# Side-chain replacements in a minibinder for a GRAM domain-containing protein

The starting design was a 68-residue minibinder, modelled against a GRAM domain-containing protein from Bacteroidota. All structures and binding outcomes described here were computed, and none was measured.

Target sequence: MIFDSTYIDKKTEKELNALLGKSFGLRDRLRMGGVGSHRMVIDKASIGFTSILSKATGIVYGSMELRPTGILLHFNVKNTNYSWAVPFYRLTVYQSDYFSIHANGEFISFRKDKNFIRNKAFLNKMVERRNTLVQSASMYTSA

Starting design: EESVMLFLDEEALTDPELRRDAVAKYRYAFRKLGVDITDEEAIQIMRAMGGFTRFTRREAEELLEILQ

The two are predicted to dock like this:
Amino acid sequence: MIFDSTYIDKKTEKELNALLGKSFGLRDRLRMGGVGSHRMVIDKASIGFTSILSKATGIVYGSMELRPTGILLHFNVKNTNYSWAVPFYRLTVYQSDYFSIHANGEFISFRKDKNFIRNKAFLNKMVERRNTLVQSASMYTSA
Amino acid sequence: EESVMLFLDEEALTDPELRRDAVAKYRYAFRKLGVDITDEEAIQIMRAMGGFTRFTRREAEELLEILQ
């Protein structure tokens, strides 16, 4: 789900909550040390992002936001905020010369520069939350 | 309910020039919510929340109560 997130209406918020869970409350965010990544340079993206990214005149930054059952990937082009909602059950992470988020045949790749390296804490939180959900699902299906 | 989005580079916490810019962005965003914060409060929020974050007015007010 790729959408203009500059102004999120109630219908879209309900869809996001159903797909990803509700936004973490303020005290949970403080306890977790934040639920967002530092911004990173977008290097490449799949065809679903081409019409948006072609509008950019320079470097495009992306940031990730953690939700209970997935992530939102935010990026800004010409004063418009765009977001990509990816539930954990659809999420594939590739790490090579660059770092890529893949879901449903789409992807966004980030440069592995200083900005990326400083997101280790966020990536650990994301992996831990996804692993907890996988463990819970495995226990349910095993029982 | 109206909210503001805040994006942060970690370098803003260590580079004085980038920090000054980030502080100004945080103060401007909170002012749009009707909440005034000091430079010191902006720095505390940046350190506590890390990278990307979002606040409603209610959340901004609650956060300042917590930081006191």

The binder met the target in three regions. In its first loop, F7 rested against target S63 and H74, the L8 backbone hydrogen-bonded to the backbone of target R39, D9 formed a salt bridge with that arginine, and E10 lay against target H38 and R118. In the middle, binder F52 sat on the target's strand residues S63, E65 and H74 and made a backbone hydrogen bond with target S37, while binder R54 paired with target E65.

The third region was a helical patch on the target. Binder M49, L63 and I66 covered its leucines, L26 and L30, and binder E59 and E62 formed salt bridges with its arginines, R29 and R27 respectively. Each round below was compared with the parent sequence, meaning the best design up to that point.

Round 1. The A48K+F52L+E62K variant came out behind the parent sequence in predicted affinity. It could not be placed reliably on the target, so only the old contacts offered clues. F52L removed the aromatic ring lying on target S63, E65 and H74. E62K put a positive charge where a glutamate had paired with target R27, and A48K added a long side chain beside target L30, G33 and G34. Any of these could have been responsible, and none was kept.

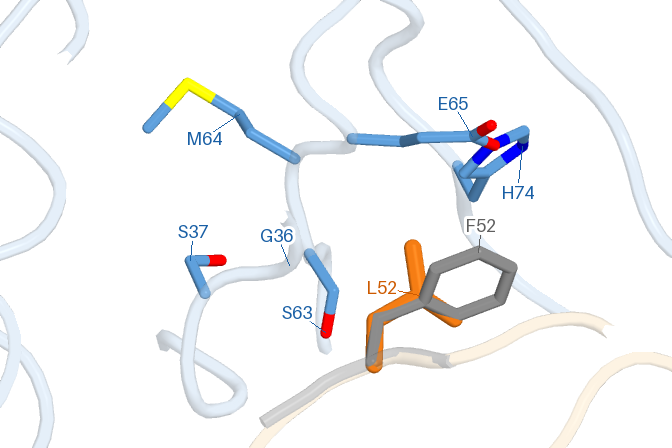
F52L near target S37, S63, E65 and H74, with the old side chain in gray, the new one in orange and the target's residues in blue. These views use one predicted model apiece and draw its polar contacts as dashes; the text counts only contacts that most of the models share.

Round 2. F7Y+E10G+G50P was predicted to favor complex formation by a large margin. Binder Y7 still rested on target S63 and, with a hydroxyl now on its ring, exchanged the contact with H74 for a hydrogen bond to N81. G10 gave up the glutamate's contacts with target H38 and R118 but made a backbone hydrogen bond to N115. P50 only grazed the target, although proline may have stiffened its loop, and neighboring M49 gained contacts with target L26 and G34. The credit could not be divided, and all three replacements entered the parent sequence.

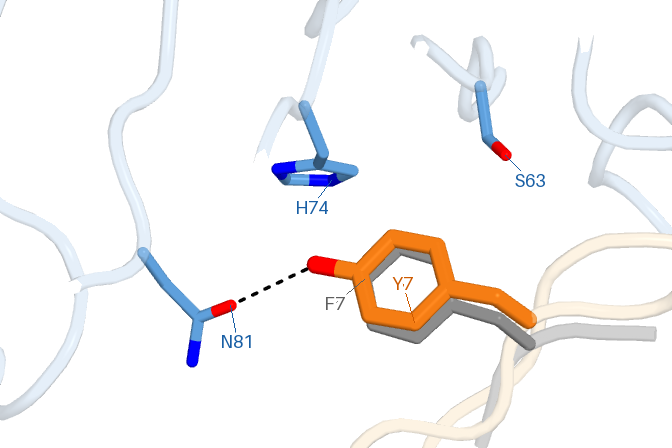
F7Y with target S63, H74 and N81.

Round 3. G51H was classed as strongly affinity-reducing in the prediction. Binder G51 had lain in a loop that brushed target G36, S37 and H38, and with histidine there the model found no dependable binding arrangement. Glycine needs little room and permits backbone angles that other residues resist, and either property may have mattered so close to the target's loop. G51 stayed.

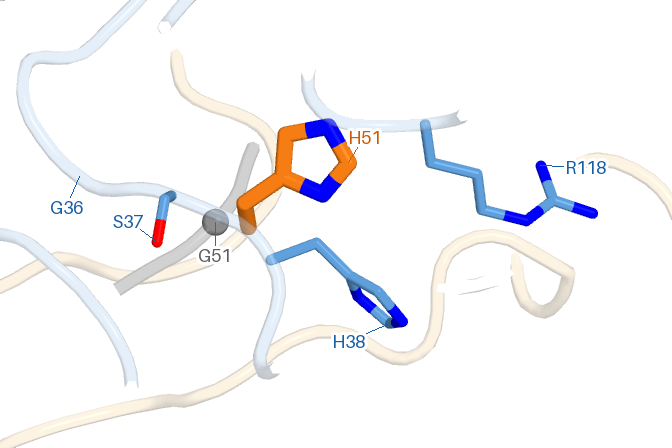
G51H beside target G36, S37, H38 and R118.

Round 4. According to the model, L8E+P50F+F52I probably impaired recognition of the target severely. Binder E8 hydrogen-bonded to target H38 but lacked the leucine's backbone bond to R39. F50 gained a backbone bond with target G33 and leaned on H38, while I52 no longer reached target E65. The salt bridge from binder R54 to E65 also disappeared, as did the Y7 contact with target S63 and the G10 bond to target N115. The new contacts apparently did not make up for losses spread over so much of the interface, and the variant was dropped.

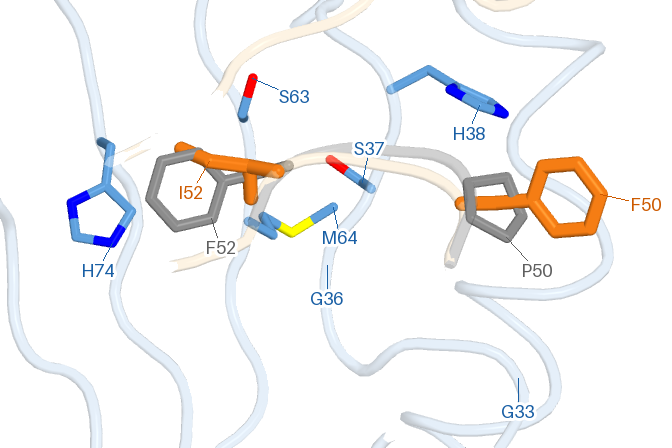
F52I and P50F with target G33, G36, S37, H38, S63 and H74.

Round 5. Set against the parent sequence, I66A came out behind in predicted affinity. The isoleucine, on the binder's third helix, had lain against target R27 and L30, and alanine was too short to keep either contact. The distant hydrogen bond from binder G10 to target N115 was lost too, so the cost may have reflected a shift in how the binder sat as well as the missing nonpolar surface. I66 was retained.

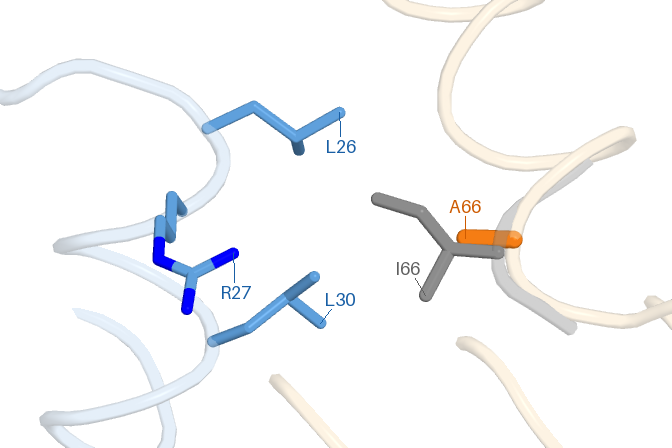
I66A facing target L26, R27 and L30.

Round 6. D9E+G51A+E62D likely disfavored complex formation strongly in the model. Binder E9 preserved the salt bridge with target R39, but the shorter D62 lost the one with target R27 and scarcely reached L26. A51 pressed against target S37 and H38, while binder L8 lost its hold on target H38 and R39, and Y7 its bond to target N81. A methyl group at position 51 may have displaced the first loop, although the other replacements could have contributed. The parent sequence stood.

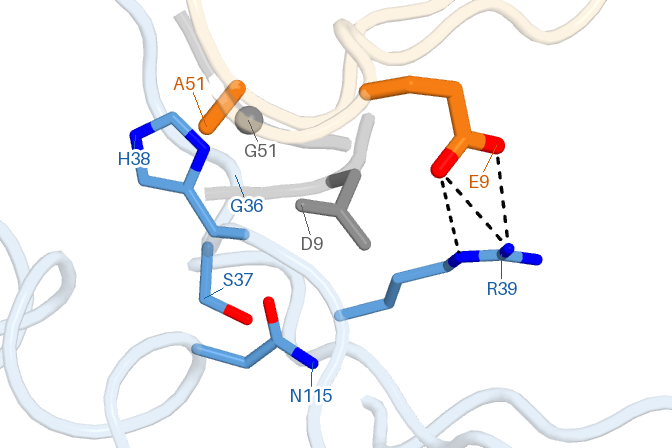
G51A and D9E among target G36, S37, H38, R39 and N115.

Round 7. The prediction placed F55Y among the strongly affinity-reducing replacements. F55, on the binder's second strand, had only skimmed target L26 and R29, and tyrosine skimmed L26 alone. Farther away, binder Y7 lost its bond to target N81, and the L8 backbone switched its hydrogen bond from target R39 to H38. The local contacts did not explain so large an effect, though the added hydroxyl may have disturbed the binder's own packing. Phenylalanine was kept.

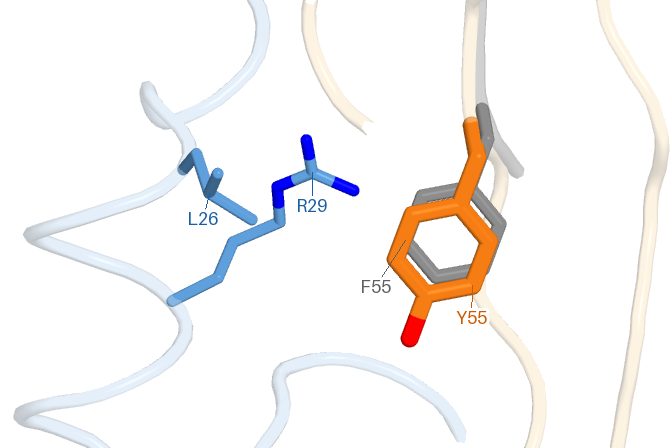
F55Y near target L26 and R29.

Round 8. In the model, A48S+G51N probably weakened recognition of the target greatly. Binder S48 made the same faint contacts as alanine. N51 hydrogen-bonded to the backbone of target G36 and lay against S37 and H38, yet binder Y7 and L8 lost the same contacts as in round 6. Two different side chains at position 51 had now accompanied the same disruption, which suggested that the first loop depended on this space staying empty. Neither replacement was adopted.

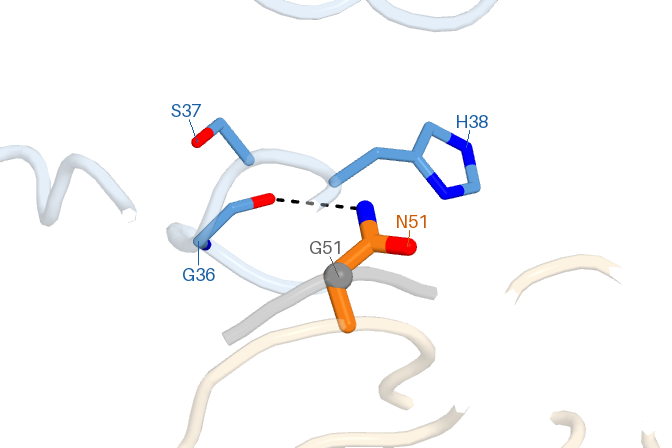
G51N with target G36, S37 and H38.

Round 9. M49Q came out about even with the parent sequence in predicted affinity. The binder's methionine had touched target L26, R29, L30 and G34. Glutamine kept R29 and L30 and added a hydrogen bond to the R29 backbone, while binder F52 lost contact with target S63 and binder L63 with target L26. The polar gain may have roughly offset the reduced packing. M49 remained for the next round.

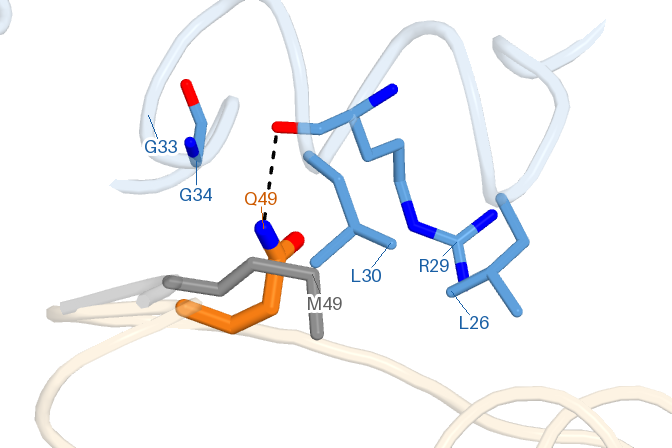
M49Q against target L26, R29, L30, G33 and G34.

Round 10. Q44R was predicted to favor complex formation. Position 44 lay on the binder's second helix, and neither glutamine nor arginine made lasting contact with the target, so the interface offered no explanation. An effect on the binder's own helix or charge balance was possible but unproven. R44 joined the parent sequence.

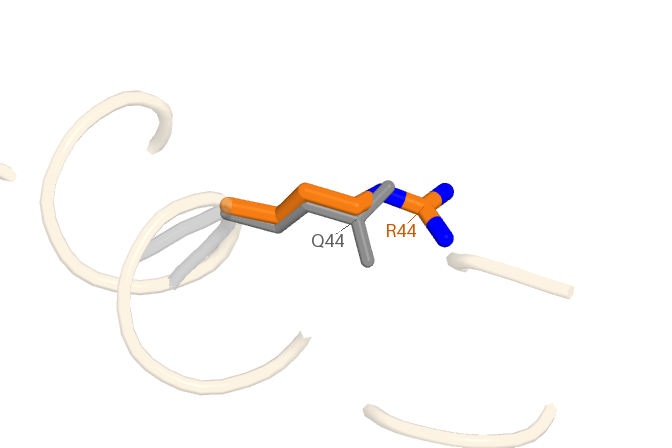
Q44R, with no target residue close enough to be drawn.

Round 11. I66L was classed by the model as affinity-reducing. Leucine still met target R27 but no longer L30, and the hydrogen bonds from binder G10 to target N115 and from binder T53 to target R29 disappeared. Leucine and isoleucine are equal in size and similarly nonpolar, so the difference probably lay in shape, since isoleucine branches nearer the backbone. The parent sequence was unchanged.

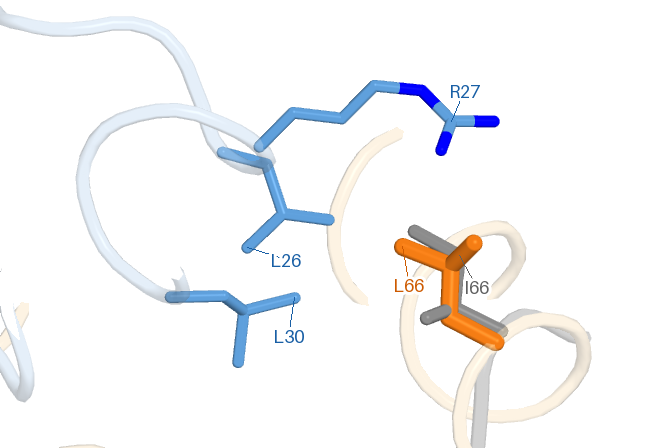
I66L beside target L26, R27 and L30.

Round 12. By the model's account, T53S probably enhanced recognition of the target. The threonine, on the binder's second strand, had hydrogen-bonded to target R29, whereas serine made no persistent contact. The contacts therefore did not account for the gain, though they suggested that this hydrogen bond was dispensable. S53 was carried forward.

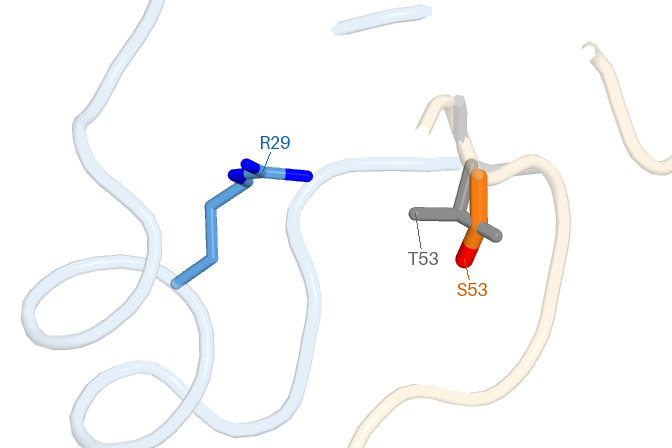
T53S next to target R29.

Round 13. The predicted affinity of D9K fell behind that of the parent sequence. The binder's aspartate had formed a salt bridge with target R39 and a backbone hydrogen bond to target H38. Lysine made neither and brought its positive charge close to R39. Binder M5 gained a contact with target N81, and binder E59 lost one with target L26. Turning an attraction into a repulsion was the likeliest cause, and D9 stayed.

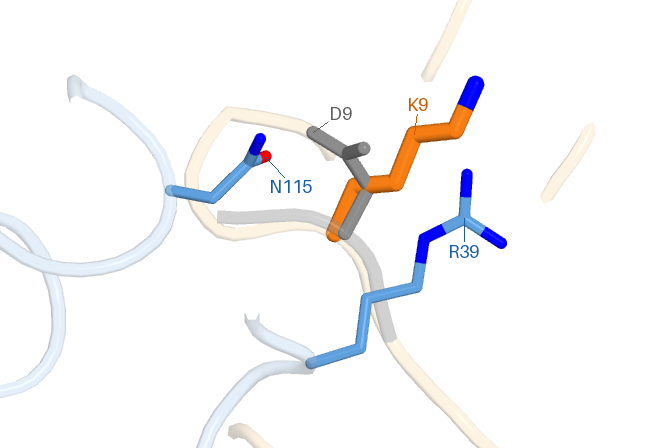
D9K with target R39 and N115.

Round 14. M5T likely left predicted complex formation about unchanged. M5, on the binder's first strand, had just brushed target S5 and N81, and threonine lost even that. The bond from binder Y7 to target N81 also vanished at no clear cost, which implied that its loss alone could not explain rounds 6 to 8. The replacement was not kept.

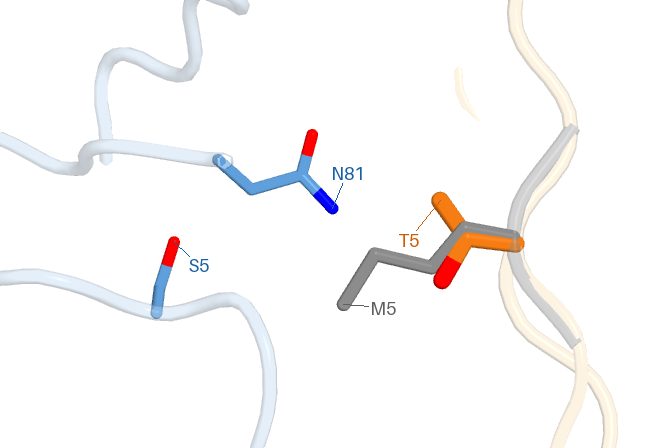
M5T near target S5 and N81.

Round 15. L8P+M49L was computed to be affinity-enhancing. Binder P8 kept both the contact with target H38 and the backbone bond with target R39, which proline can make through its carbonyl oxygen. Binder D9 now also lay against R39. L49 held target R29 and L30 but gave up L26 and G34. Proline may have steadied the loop in its bound shape, but neither replacement was tested alone. Both entered the parent sequence.

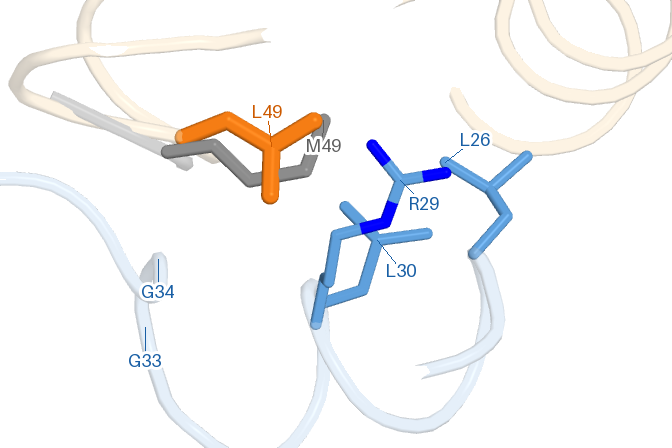
M49L with target L26, R29, L30, G33 and G34.

Round 16. In the prediction, A48E+I66T probably left recognition of the target intact. Binder E48 remained at the fringe of target L30, G33 and G34, and T66 lost target R27 and only grazed L30. Binder P50 gained contact with target G33, while binder E59 lost target L26. Threonine branches as isoleucine does, which might explain why it was tolerated where alanine and leucine were not, but A48E could also have masked a loss. The pair was not adopted.

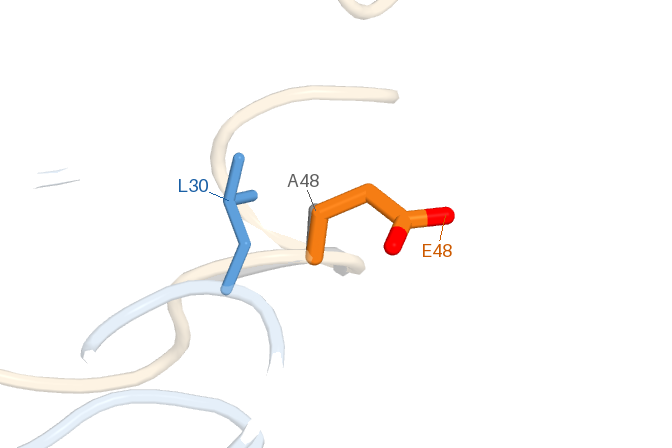
A48E near target L30.

The best design overall was the one from round 15, which carried F7Y+L8P+E10G+Q44R+M49L+G50P+T53S. It was predicted to bind far better than the starting design, and its interface was modelled with confidence.

Final design: EESVMLYPDGEALTDPELRRDAVAKYRYAFRKLGVDITDEEAIRIMRALPGFSRFTRREAEELLEILQ

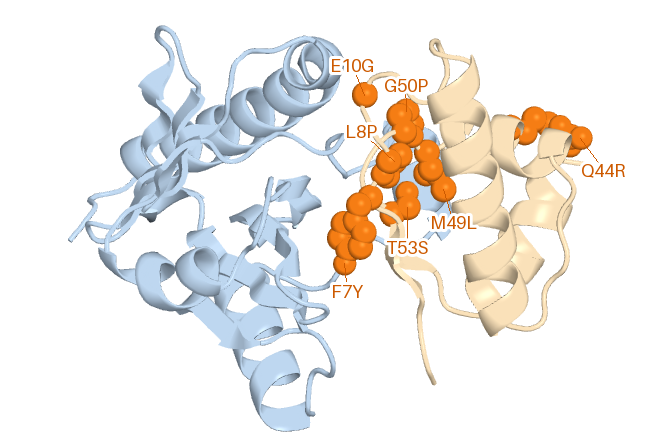
The whole final complex, with the target in pale blue, the binder in pale orange and the side chains that differ from the start as orange spheres.

In this complex, binder E11 formed a salt bridge with target R118, and the hydrogen bonds that Y7 and G10 had gained in round 2 were no longer among the main contacts. Two like-charge approaches remained, with binder K25 near target R39 and binder R54 near target R67.

Taken together, the predictions favored a binder that met the target's loop at S37 to R39 closely, backbone to backbone. Binder position 8 supplied one such hydrogen bond, with leucine or proline, and position 9 an acidic partner for target R39. F52 supplied the other bond and laid its ring across target S63, E65 and H74, with R54 pairing with E65. Smaller aliphatic residues at 52 appeared only in combinations predicted to bind less well.

At the target's helical patch, the favored design covered L26 and L30 with nonpolar side chains at binder positions 49, 63 and 66, although 49 also tolerated glutamine. Glutamates at 59 and 62 reached target R29 and R27. The predictions also preferred R44 and S53, for reasons the contacts did not reveal. They argued against giving position 51 a side chain, placing a positive charge at 9, adding a hydroxyl to F55, and exchanging I66 for alanine or leucine.